Designing an antibody Fv against the CH domain of mouse Hook3

Target, the calponin-homology (CH) domain of mouse Protein Hook homolog 3: VELCESLLTWIQTFNVDAPCQTAEDLTNGVVMSQVLQKIDPVYFDDNWLNRIKTEVGDNWRLKISNLKKILKGILDYNHEILGQQINDFTLPDVNLIGEHSDAAELGRMLQLILGCA

Starting antibody Fv: VH: QVQLQQSGPRLVRPSQTLSLTCAISGDSISNDNAQNSWIRQSPSRGLEWLGRTYYFLRWSNDYAVSVKSRITVNPDTSRNQFTLQLNSVTPEDTALYYCARETDDDDSYGVDVLDYWGQGTLVTVSS VL: QSALTQPASVSGSPGQSITISCTGTSSDVEDLARVNWYQQHPDKAPKVLLYEVSERASGVSSRFSGSKSGNTASLTISGLQAEDQADYHCSSKLYRGQRVFGGGTKLTVL

Structure prediction before any mutation:
Amino acid sequence: VELCESLLTWIQTFNVDAPCQTAEDLTNGVVMSQVLQKIDPVYFDDNWLNRIKTEVGDNWRLKISNLKKILKGILDYNHEILGQQINDFTLPDVNLIGEHSDAAELGRMLQLILGCA
Amino acid sequence: QVQLQQSGPRLVRPSQTLSLTCAISGDSISNDNAQNSWIRQSPSRGLEWLGRTYYFLRWSNDYAVSVKSRITVNPDTSRNQFTLQLNSVTPEDTALYYCARETDDDDSYGVDVLDYWGQGTLVTVSS
Amino acid sequence: QSALTQPASVSGSPGQSITISCTGTSSDVEDLARVNWYQQHPDKAPKVLLYEVSERASGVSSRFSGSKSGNTASLTISGLQAEDQADYHCSSKLYRGQRVFGGGTKLTVL
Repeated sequence: VELCESLLTWIQTFNVDAPCQTAEDLTNGVVMSQVLQKIDPVYFDDNWLNRIKTEVGDNWRLKISNLKKILKGILDYNHEILGQQINDFTLPDVNLIGEHSDAAELGRMLQLILGCA
Repeated sequence: QVQLQQSGPRLVRPSQTLSLTCAISGDSISNDNAQNSWIRQSPSRGLEWLGRTYYFLRWSNDYAVSVKSRITVNPDTSRNQFTLQLNSVTPEDTALYYCARETDDDDSYGVDVLDYWGQGTLVTVSS
Repeated sequence: QSALTQPASVSGSPGQSITISCTGTSSDVEDLARVNWYQQHPDKAPKVLLYEVSERASGVSSRFSGSKSGNTASLTISGLQAEDQADYHCSSKLYRGQRVFGGGTKLTVL
């Protein structure tokens, strides 16, 4: 919980367009995708960003779809750009994030984004 | 064109294990956008989803609560097929069994959600 | 026991419109935003007609339409034809990839 709150504060420093006042705001993946584009706009370009659904509402299935695309992008970025391999047991459970807004799993997702910066 | 071909015995004795195989052609079993499922149909319960196996970063399974203690669904990537094993069957497991491939999100580049079904295998559980 | 309830049967005459309902009966299926509809002719596997409540699968006639109100999804078939005589199933996906089907509706074209 405190890890997630600290990383939310860090996310907010990017001043992205989508709302990011609460941890719940992050669970649809839109803010995360915009932050990743700010971290590396050449890799996370507009074509990549356009795959993220922005009109999600409370649809947890669309949240999970977005989160899967983001997680795959993070893993590919680490492998292709950073020369690193993310360990399986550090992978967040995107189902818990999308279905239940799980703060611990969200924090794990945000840690991976921090590792791309 | 994706096609699903089912195989396996049609008669199983009570308390034994029901085993079915679904071979996939026209696509890889490990396609990120697809899920490999087993569904059965009986007059008393209609269509009943049993479980799935799918690949996203790693292989995962989900099983229906009603059969979770008795079911296993396994991929075989070398043969591009997946199997159903249902343990300790009773006559209530008599049904028409289908394998199916499903897309459960709308992030594909196509506009259609496509489902593919095998032809079905009627499995009778009887002495 | 199905968490989605459908009428057991409906009937109509050629040219008429009919509607088949699919109602969620538990909190686990209250989100019907992603309801699929399947058509099943005798001795055939089901075939998807609609997904995401109202989107038609490729090749499906515009005579088939879908809607949702509250916890009830509806399939409407306009201009009923003899080949529409079949079983119709609704389905929804739940948490953790779970899927549920309604009990099915037999449509008779008179």

The target site comprises helical residues Trp60, Arg61, Leu62, Lys68, Lys69, Leu71, Lys72, Leu75, Glu99 and His100, and loop residues Lys53, Glu55, Asp58 and Asn59. Antibody residues carry H: for the heavy chain or L: for the light chain, target residues have no prefix, and numbering is sequential along each chain. All structures and outcomes here come from computation, not experiment.

Each round modifies the reference, the best design so far. Initially this is the starting Fv, which the prediction cannot place reliably on the target.

Round 1. What do H:R58W in CDR-H2 and L:L94F and L:R96K in CDR-L3 do? Result: Predicted binding is weaker. The substitutions add aromatic bulk and remove a positive charge, but neither design has a dependable pose, so contacts cannot explain the loss.

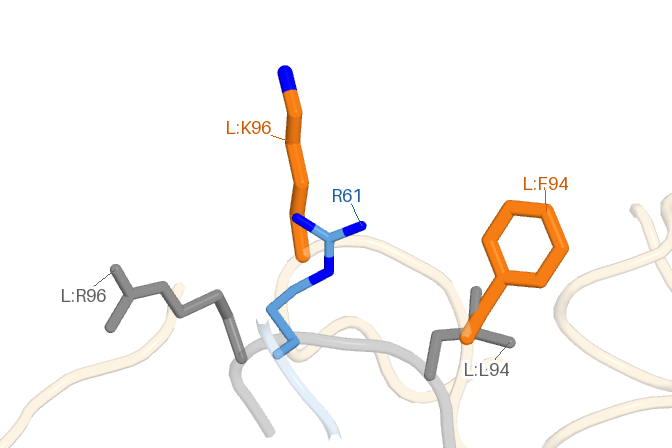
L:R96K and L:L94F are shown with target Arg61, the old binder overlaid on the new pose, with old side chains gray, new ones orange and target residues blue. The close-ups each come from a single predicted structure, whose polar contacts are dashed; only those that persist from model to model count as bonds in the text.

Round 2. How do H:D32G, H:F56M and H:D106K fare, one in each heavy-chain CDR? Result: The variant comes out behind in the prediction. Losing acids may suit a lysine-rich site poorly, though the placement remains too uncertain to tell.

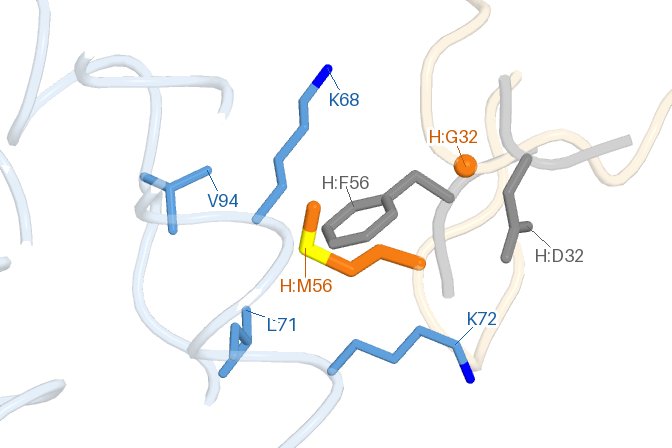
H:F56M and H:D32G appear with target Lys68, Leu71, Lys72 and Val94.

Round 3. What follows from H:F56Y, L:D31I and L:Y95L? Result: The Fv is predicted to bind worse. CDR-H2 gains a hydroxyl, while aliphatic side chains replace an acid in CDR-L1 and an aromatic ring in CDR-L3. No reliable complex emerges to show which change matters.

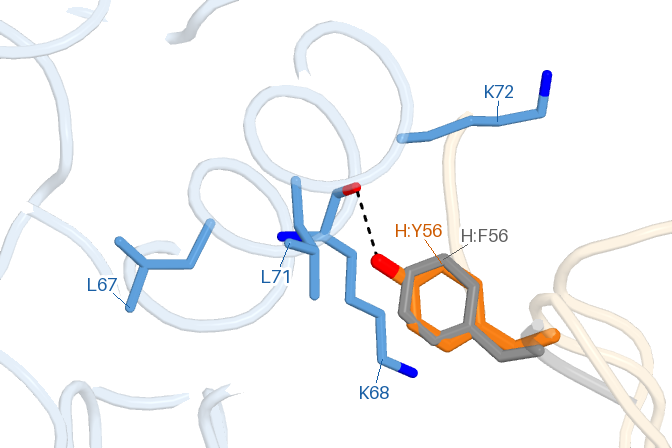
H:F56Y is drawn with target Leu67, Lys68, Leu71 and Lys72.

Round 4. What happens with H:D107Y, L:R34K and L:S92R? Result: The set is predicted to diminish binding. It removes an acid from CDR-H3 and adds a base to CDR-L3, possibly unhelpful against a basic site, but the pose is still unresolved.

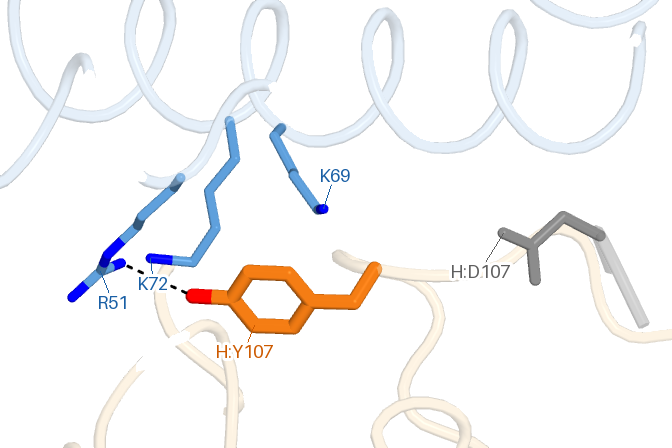
H:D107Y is shown with target Arg51, Lys69 and Lys72, the old binder overlaid on the new pose.

Round 5. How does the Fv respond to H:R58P, L:R34D and L:K93R? Result: Predicted binding is weaker, and the starting Fv remains the reference. Proline constrains the CDR-H2 backbone and aspartate reverses a CDR-L1 charge, but there are no trustworthy contacts to interpret.

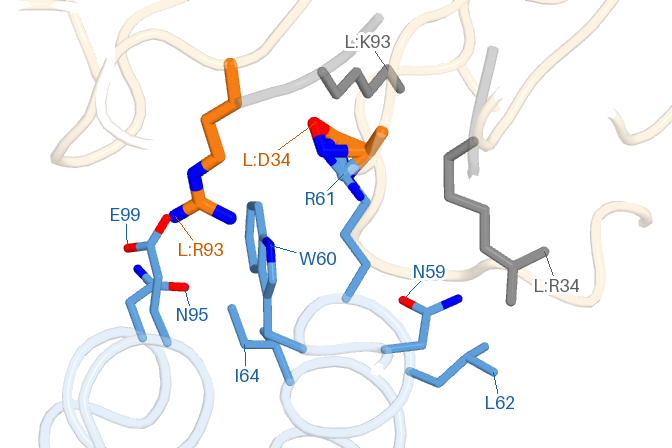
L:K93R and L:R34D appear with target residues including Trp60, Arg61, Leu62 and Glu99.

Round 6. What do H:G110L and H:V111L in CDR-H3 do alongside L:A33N in CDR-L1? Result: They are predicted to boost binding, and the variant becomes the reference. The Fv now takes a defined position, with the H:Leu110 backbone hydrogen bonding to Arg61 and H:Leu111 grazing the same residue. L:Asn33 makes no consistent contact. The larger leucines may help shape the loop against the target, although no substitution is tested alone.

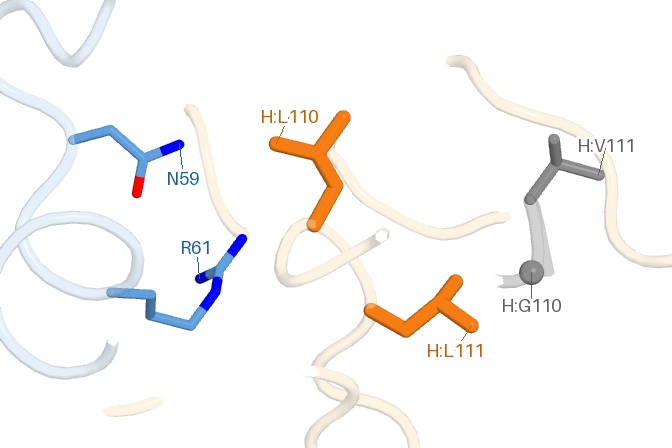
H:G110L and H:V111L are shown with target Asn59 and Arg61, the old binder overlaid on the new pose.

Round 7. What is the effect of H:Q35R in CDR-H1 with H:Y109L in CDR-H3? Result: Predicted binding is much weaker. In the reference, H:Tyr109 rests against Leu62 and Ser65, while H:Gln35 has no regular partner. The variant loses its defined pose, which could reflect the missing ring, the added bulky cation, or both.

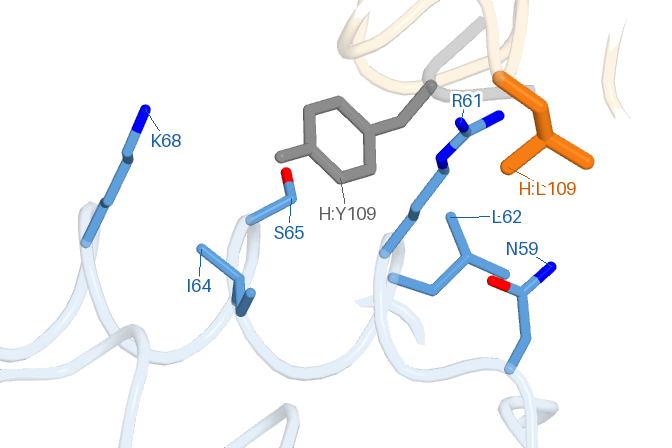
H:Y109L is drawn with target residues including Arg61, Leu62 and Ser65.

Round 8. How do H:D104E in CDR-H3 and L:R96G in CDR-L3 compare with the reference? Result: The pair comes out ahead in the prediction and is kept. H:Asp104 only brushes Lys68, whereas the longer glutamate hydrogen bonds to Ser65. L:Gly96 preserves the backbone hydrogen bond to Glu99, which needs no side chain, and the L:Lys93 backbone gains one to Arg61. These added polar contacts may account for the gain.

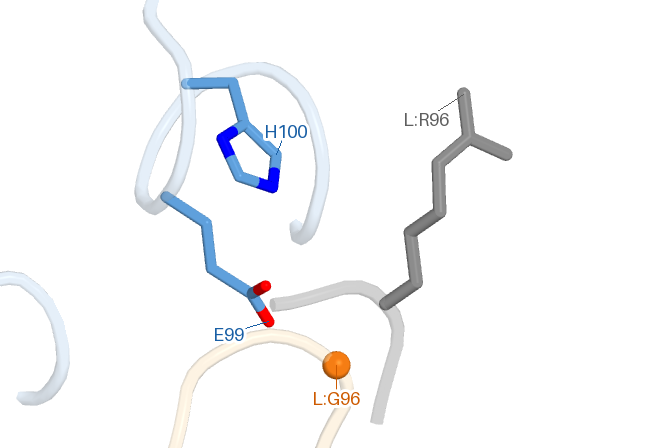
L:R96G appears with target Glu99 and His100.

Round 9. What happens when H:Q35R is paired with H:R58K? Result: The Fv is predicted to bind far worse. H:Gln35 and H:Arg58 make only glancing contact with Lys68 and Asp88, respectively, yet the variant can no longer be placed reliably. H:Q35R is shared with round 7, suggesting that arginine here crowds neighboring loops or repels Lys68.

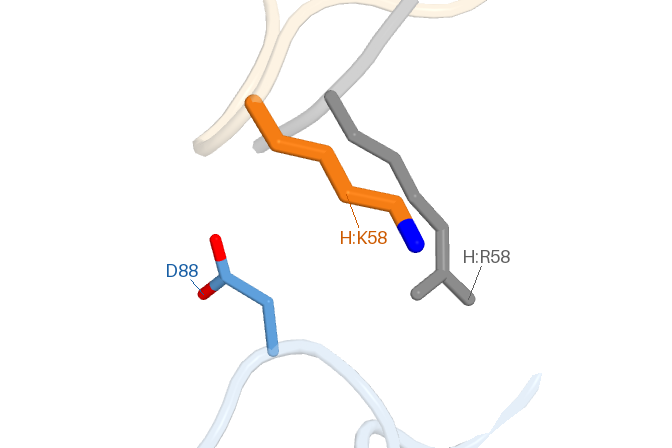
H:R58K is shown with target Asp88.

Round 10. What comes of L:D31Y, L:R34N and L:G96K? Result: Predicted binding is stronger, making this the new reference. L:Asp31 gives up its salt bridge to Arg61, and the tyrosine finds no lasting contact. L:Asn34 lies against Arg61 as the arginine did, and L:Lys96 retains the backbone bond to Glu99. Elsewhere, salt bridges form from L:Glu52 to Arg61 and from H:Asp32 to Lys72, while the L:Lys93 bond disappears. Removing a positive charge beside Arg61 plausibly relieves repulsion, though its share is not isolated.

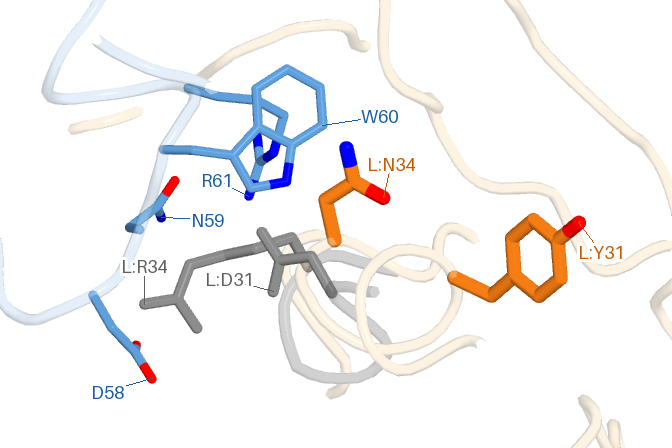
L:R34N and L:D31Y are drawn with target Asp58, Asn59, Trp60 and Arg61.

Round 11. How does CDR-H3 take the polar substitutions H:Y109E and H:L111Q? Result: Predicted binding is essentially unchanged, so the reference stays. H:Tyr109 packs against Lys53 and Leu62, and H:Leu111 against Arg61 and Leu62, but neither replacement holds a contact. Neighboring H:Leu110 takes up packing with Arg61 and Leu62, which may compensate.

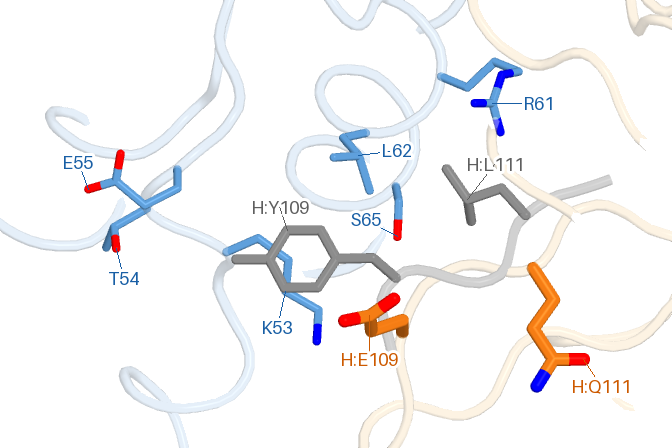
H:Y109E and H:L111Q appear with target residues including Lys53, Arg61 and Leu62.

Round 12. What do H:Y109L, L:N33D and L:N34R do together? Result: The variant falls far behind in the prediction. In the reference, L:Asn33 now hydrogen bonds to Arg61 through both backbone and side chain, L:Asn34 rests on Arg61, and H:Tyr109 meets Lys53 and Leu62. The variant has no dependable pose. Disturbing the surroundings of Arg61 is one plausible cause, but H:Y109L may contribute.

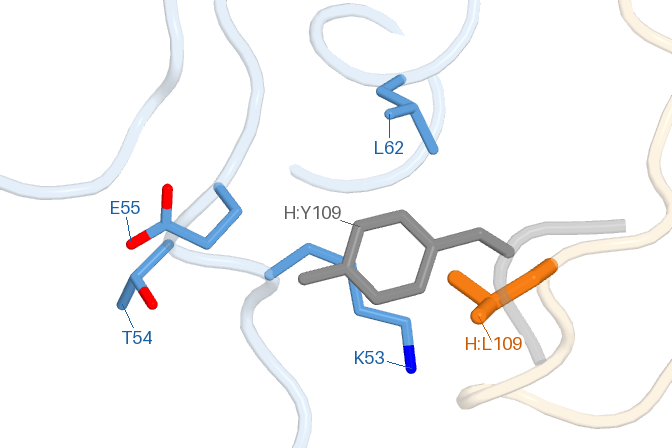
H:Y109L is overlaid on the earlier pose with target Lys53, Thr54, Glu55 and Leu62.

Round 13. What is the effect of H:R58K and H:S60R in CDR-H2? Result: The Fv is predicted to bind better, and both substitutions carry forward. H:Arg58 only skims Leu91, H:Ser60 has no steady partner, and neither new residue engages the target consistently. Nearby H:Leu57 gains packing against Lys72 as the H:Asp32 salt bridge to that lysine is lost, so the benefit may be indirect. Tolerance of H:R58K here also points toward H:Q35R as the problem in round 9.

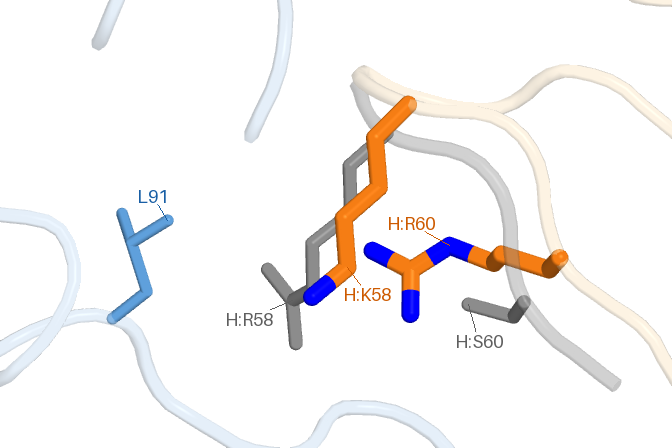
H:R58K and H:S60R are shown with target Leu91.

Round 14. How do H:L57P in CDR-H2 and L:Y95F in CDR-L3 fare? Result: They are predicted to diminish binding sharply. H:Leu57 covers Leu71, Lys72 and Leu75, whereas proline touches Leu71 and Leu91. L:Phe95 still meets Trp60 and His100 but loses tyrosine's packing with Glu99 and, lacking the hydroxyl, its hydrogen bond to that residue's backbone. The pose shifts: H:Asp32 pairs with Lys72, H:Arg60 pairs with Asp93, and the H:Asp107 backbone bonds to Lys69. These gains apparently cannot offset the losses, which include the H:Asp106 salt bridge to Lys69 and the packing of H:Tyr109 with Leu62 and H:Leu111 with Arg61.

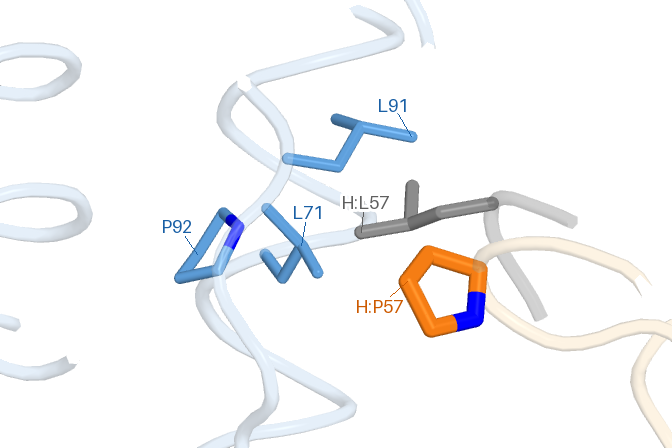
H:L57P is drawn with target Leu71, Leu91 and Pro92, the old binder overlaid on the new pose.

Round 15. What follows from H:E104Y, L:K93P and L:Y95T? Result: Predicted binding is far weaker. H:Glu104 has no steady contact in this reference, nor does its replacement. L:Pro93 trades lysine's light touch on Trp60 for packing against Arg61. The small L:Thr95 reaches Trp60 and Glu99 but loses His100 and the hydrogen bond. The Fv shifts, separating H:Phe56 from Leu71, H:Asp106 from Lys69 and H:Leu111 from Leu62. Together with round 14, this suggests that L:Tyr95 helps set the whole orientation.

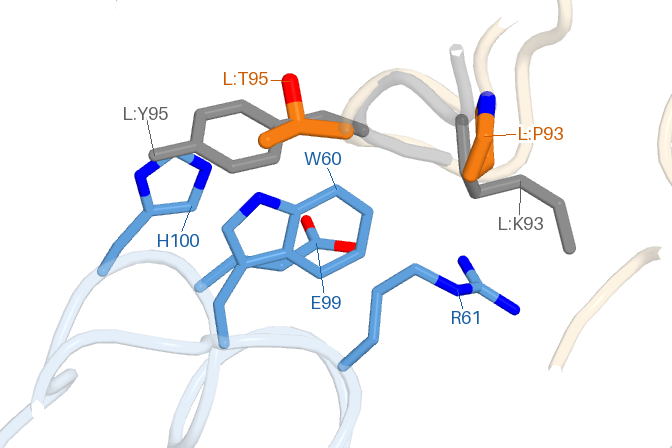
L:Y95T and L:K93P appear with target Trp60, Arg61, Glu99 and His100.

Round 16. What happens with H:D106G, H:D107S and H:Y109L in CDR-H3? Result: The variant comes out behind in the prediction. Glycine removes the H:Asp106 salt bridge to Lys69, leucine fails to keep tyrosine's contact with Leu62, and H:Leu57 leaves Lys72. Position H:107 has no regular partner before or after. The lost charge pairing and packing probably explain the decline.

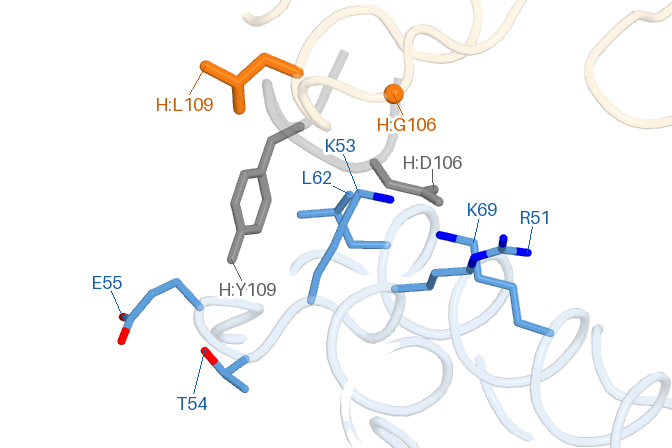
H:D106G and H:Y109L are shown with target residues including Lys53, Leu62 and Lys69.

Round 17. What does H:Y109L do in combination with L:Y95G? Result: The Fv is predicted to bind much worse. The substitutions remove the H:Tyr109 ring from Leu62 and the L:Tyr95 side chain from Trp60, Glu99 and His100, and no reliable pose remains. Since a pose survives H:Y109L in round 16, losing L:Tyr95 likely adds substantial damage.

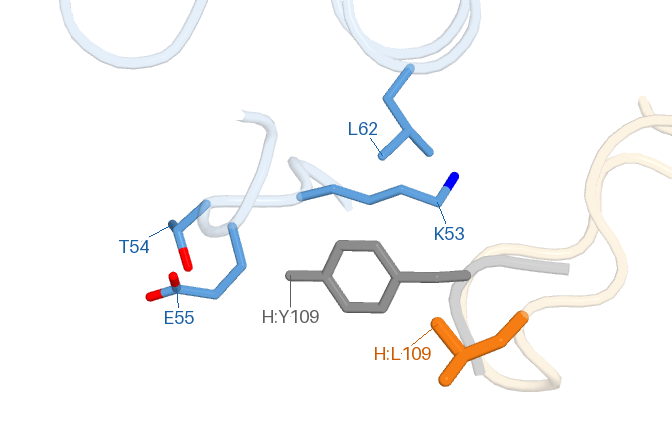
H:Y109L is overlaid on the earlier pose beside target Lys53, Thr54, Glu55 and Leu62.

The best design overall is the reference from round 13: VH: QVQLQQSGPRLVRPSQTLSLTCAISGDSISNDNAQNSWIRQSPSRGLEWLGRTYYFLKWRNDYAVSVKSRITVNPDTSRNQFTLQLNSVTPEDTALYYCARETEDDDSYLLDVLDYWGQGTLVTVSS VL: QSALTQPASVSGSPGQSITISCTGTSSDVEYLNNVNWYQQHPDKAPKVLLYEVSERASGVSSRFSGSKSGNTASLTISGLQAEDQADYHCSSKLYKGQRVFGGGTKLTVL

It carries H:R58K, H:S60R, H:D104E, H:G110L, H:V111L, L:D31Y, L:A33N, L:R34N and L:R96K, and its predicted binding is far stronger than that of the starting Fv, with a confidently modelled interface.

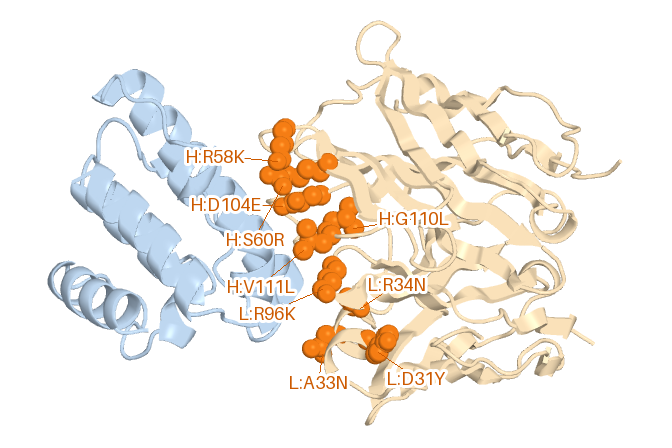
The final complex shows the target in pale blue and the binder in pale orange, with side chains that differ from the start as orange spheres.

What does this target want from a binder? The predictions favor surrounding Arg61 with acidic and neutral partners: H:Asp112 and L:Glu52 form salt bridges, while H:Leu111 and L:Asn34 pack against it. They also favor tyrosine at L:95, whose ring meets Trp60, Glu99 and His100 and whose hydroxyl can bond to the Glu99 backbone. L:Glu30 adds contact with Trp60, and L:96 bonds to Glu99 through its backbone whether it is arginine, glycine or lysine.

Along the helix from Lys68 to Leu75, the favored arrangement is hydrophobic packing by H:Phe56 and H:Leu57, with an acid at H:106 for Lys69. Leu62 appears to want nonpolar cover, supplied by H:Tyr109 and H:Leu111 or alternatively by H:Leu110.

The predictions disfavor designs that replace L:Tyr95, remove the H:106 acid, or introduce arginine at H:35, proline at H:57 or leucine at H:109. Restoring arginine at L:34 also looks unfavorable. Every substitution is tested in company, so these individual preferences remain inferences.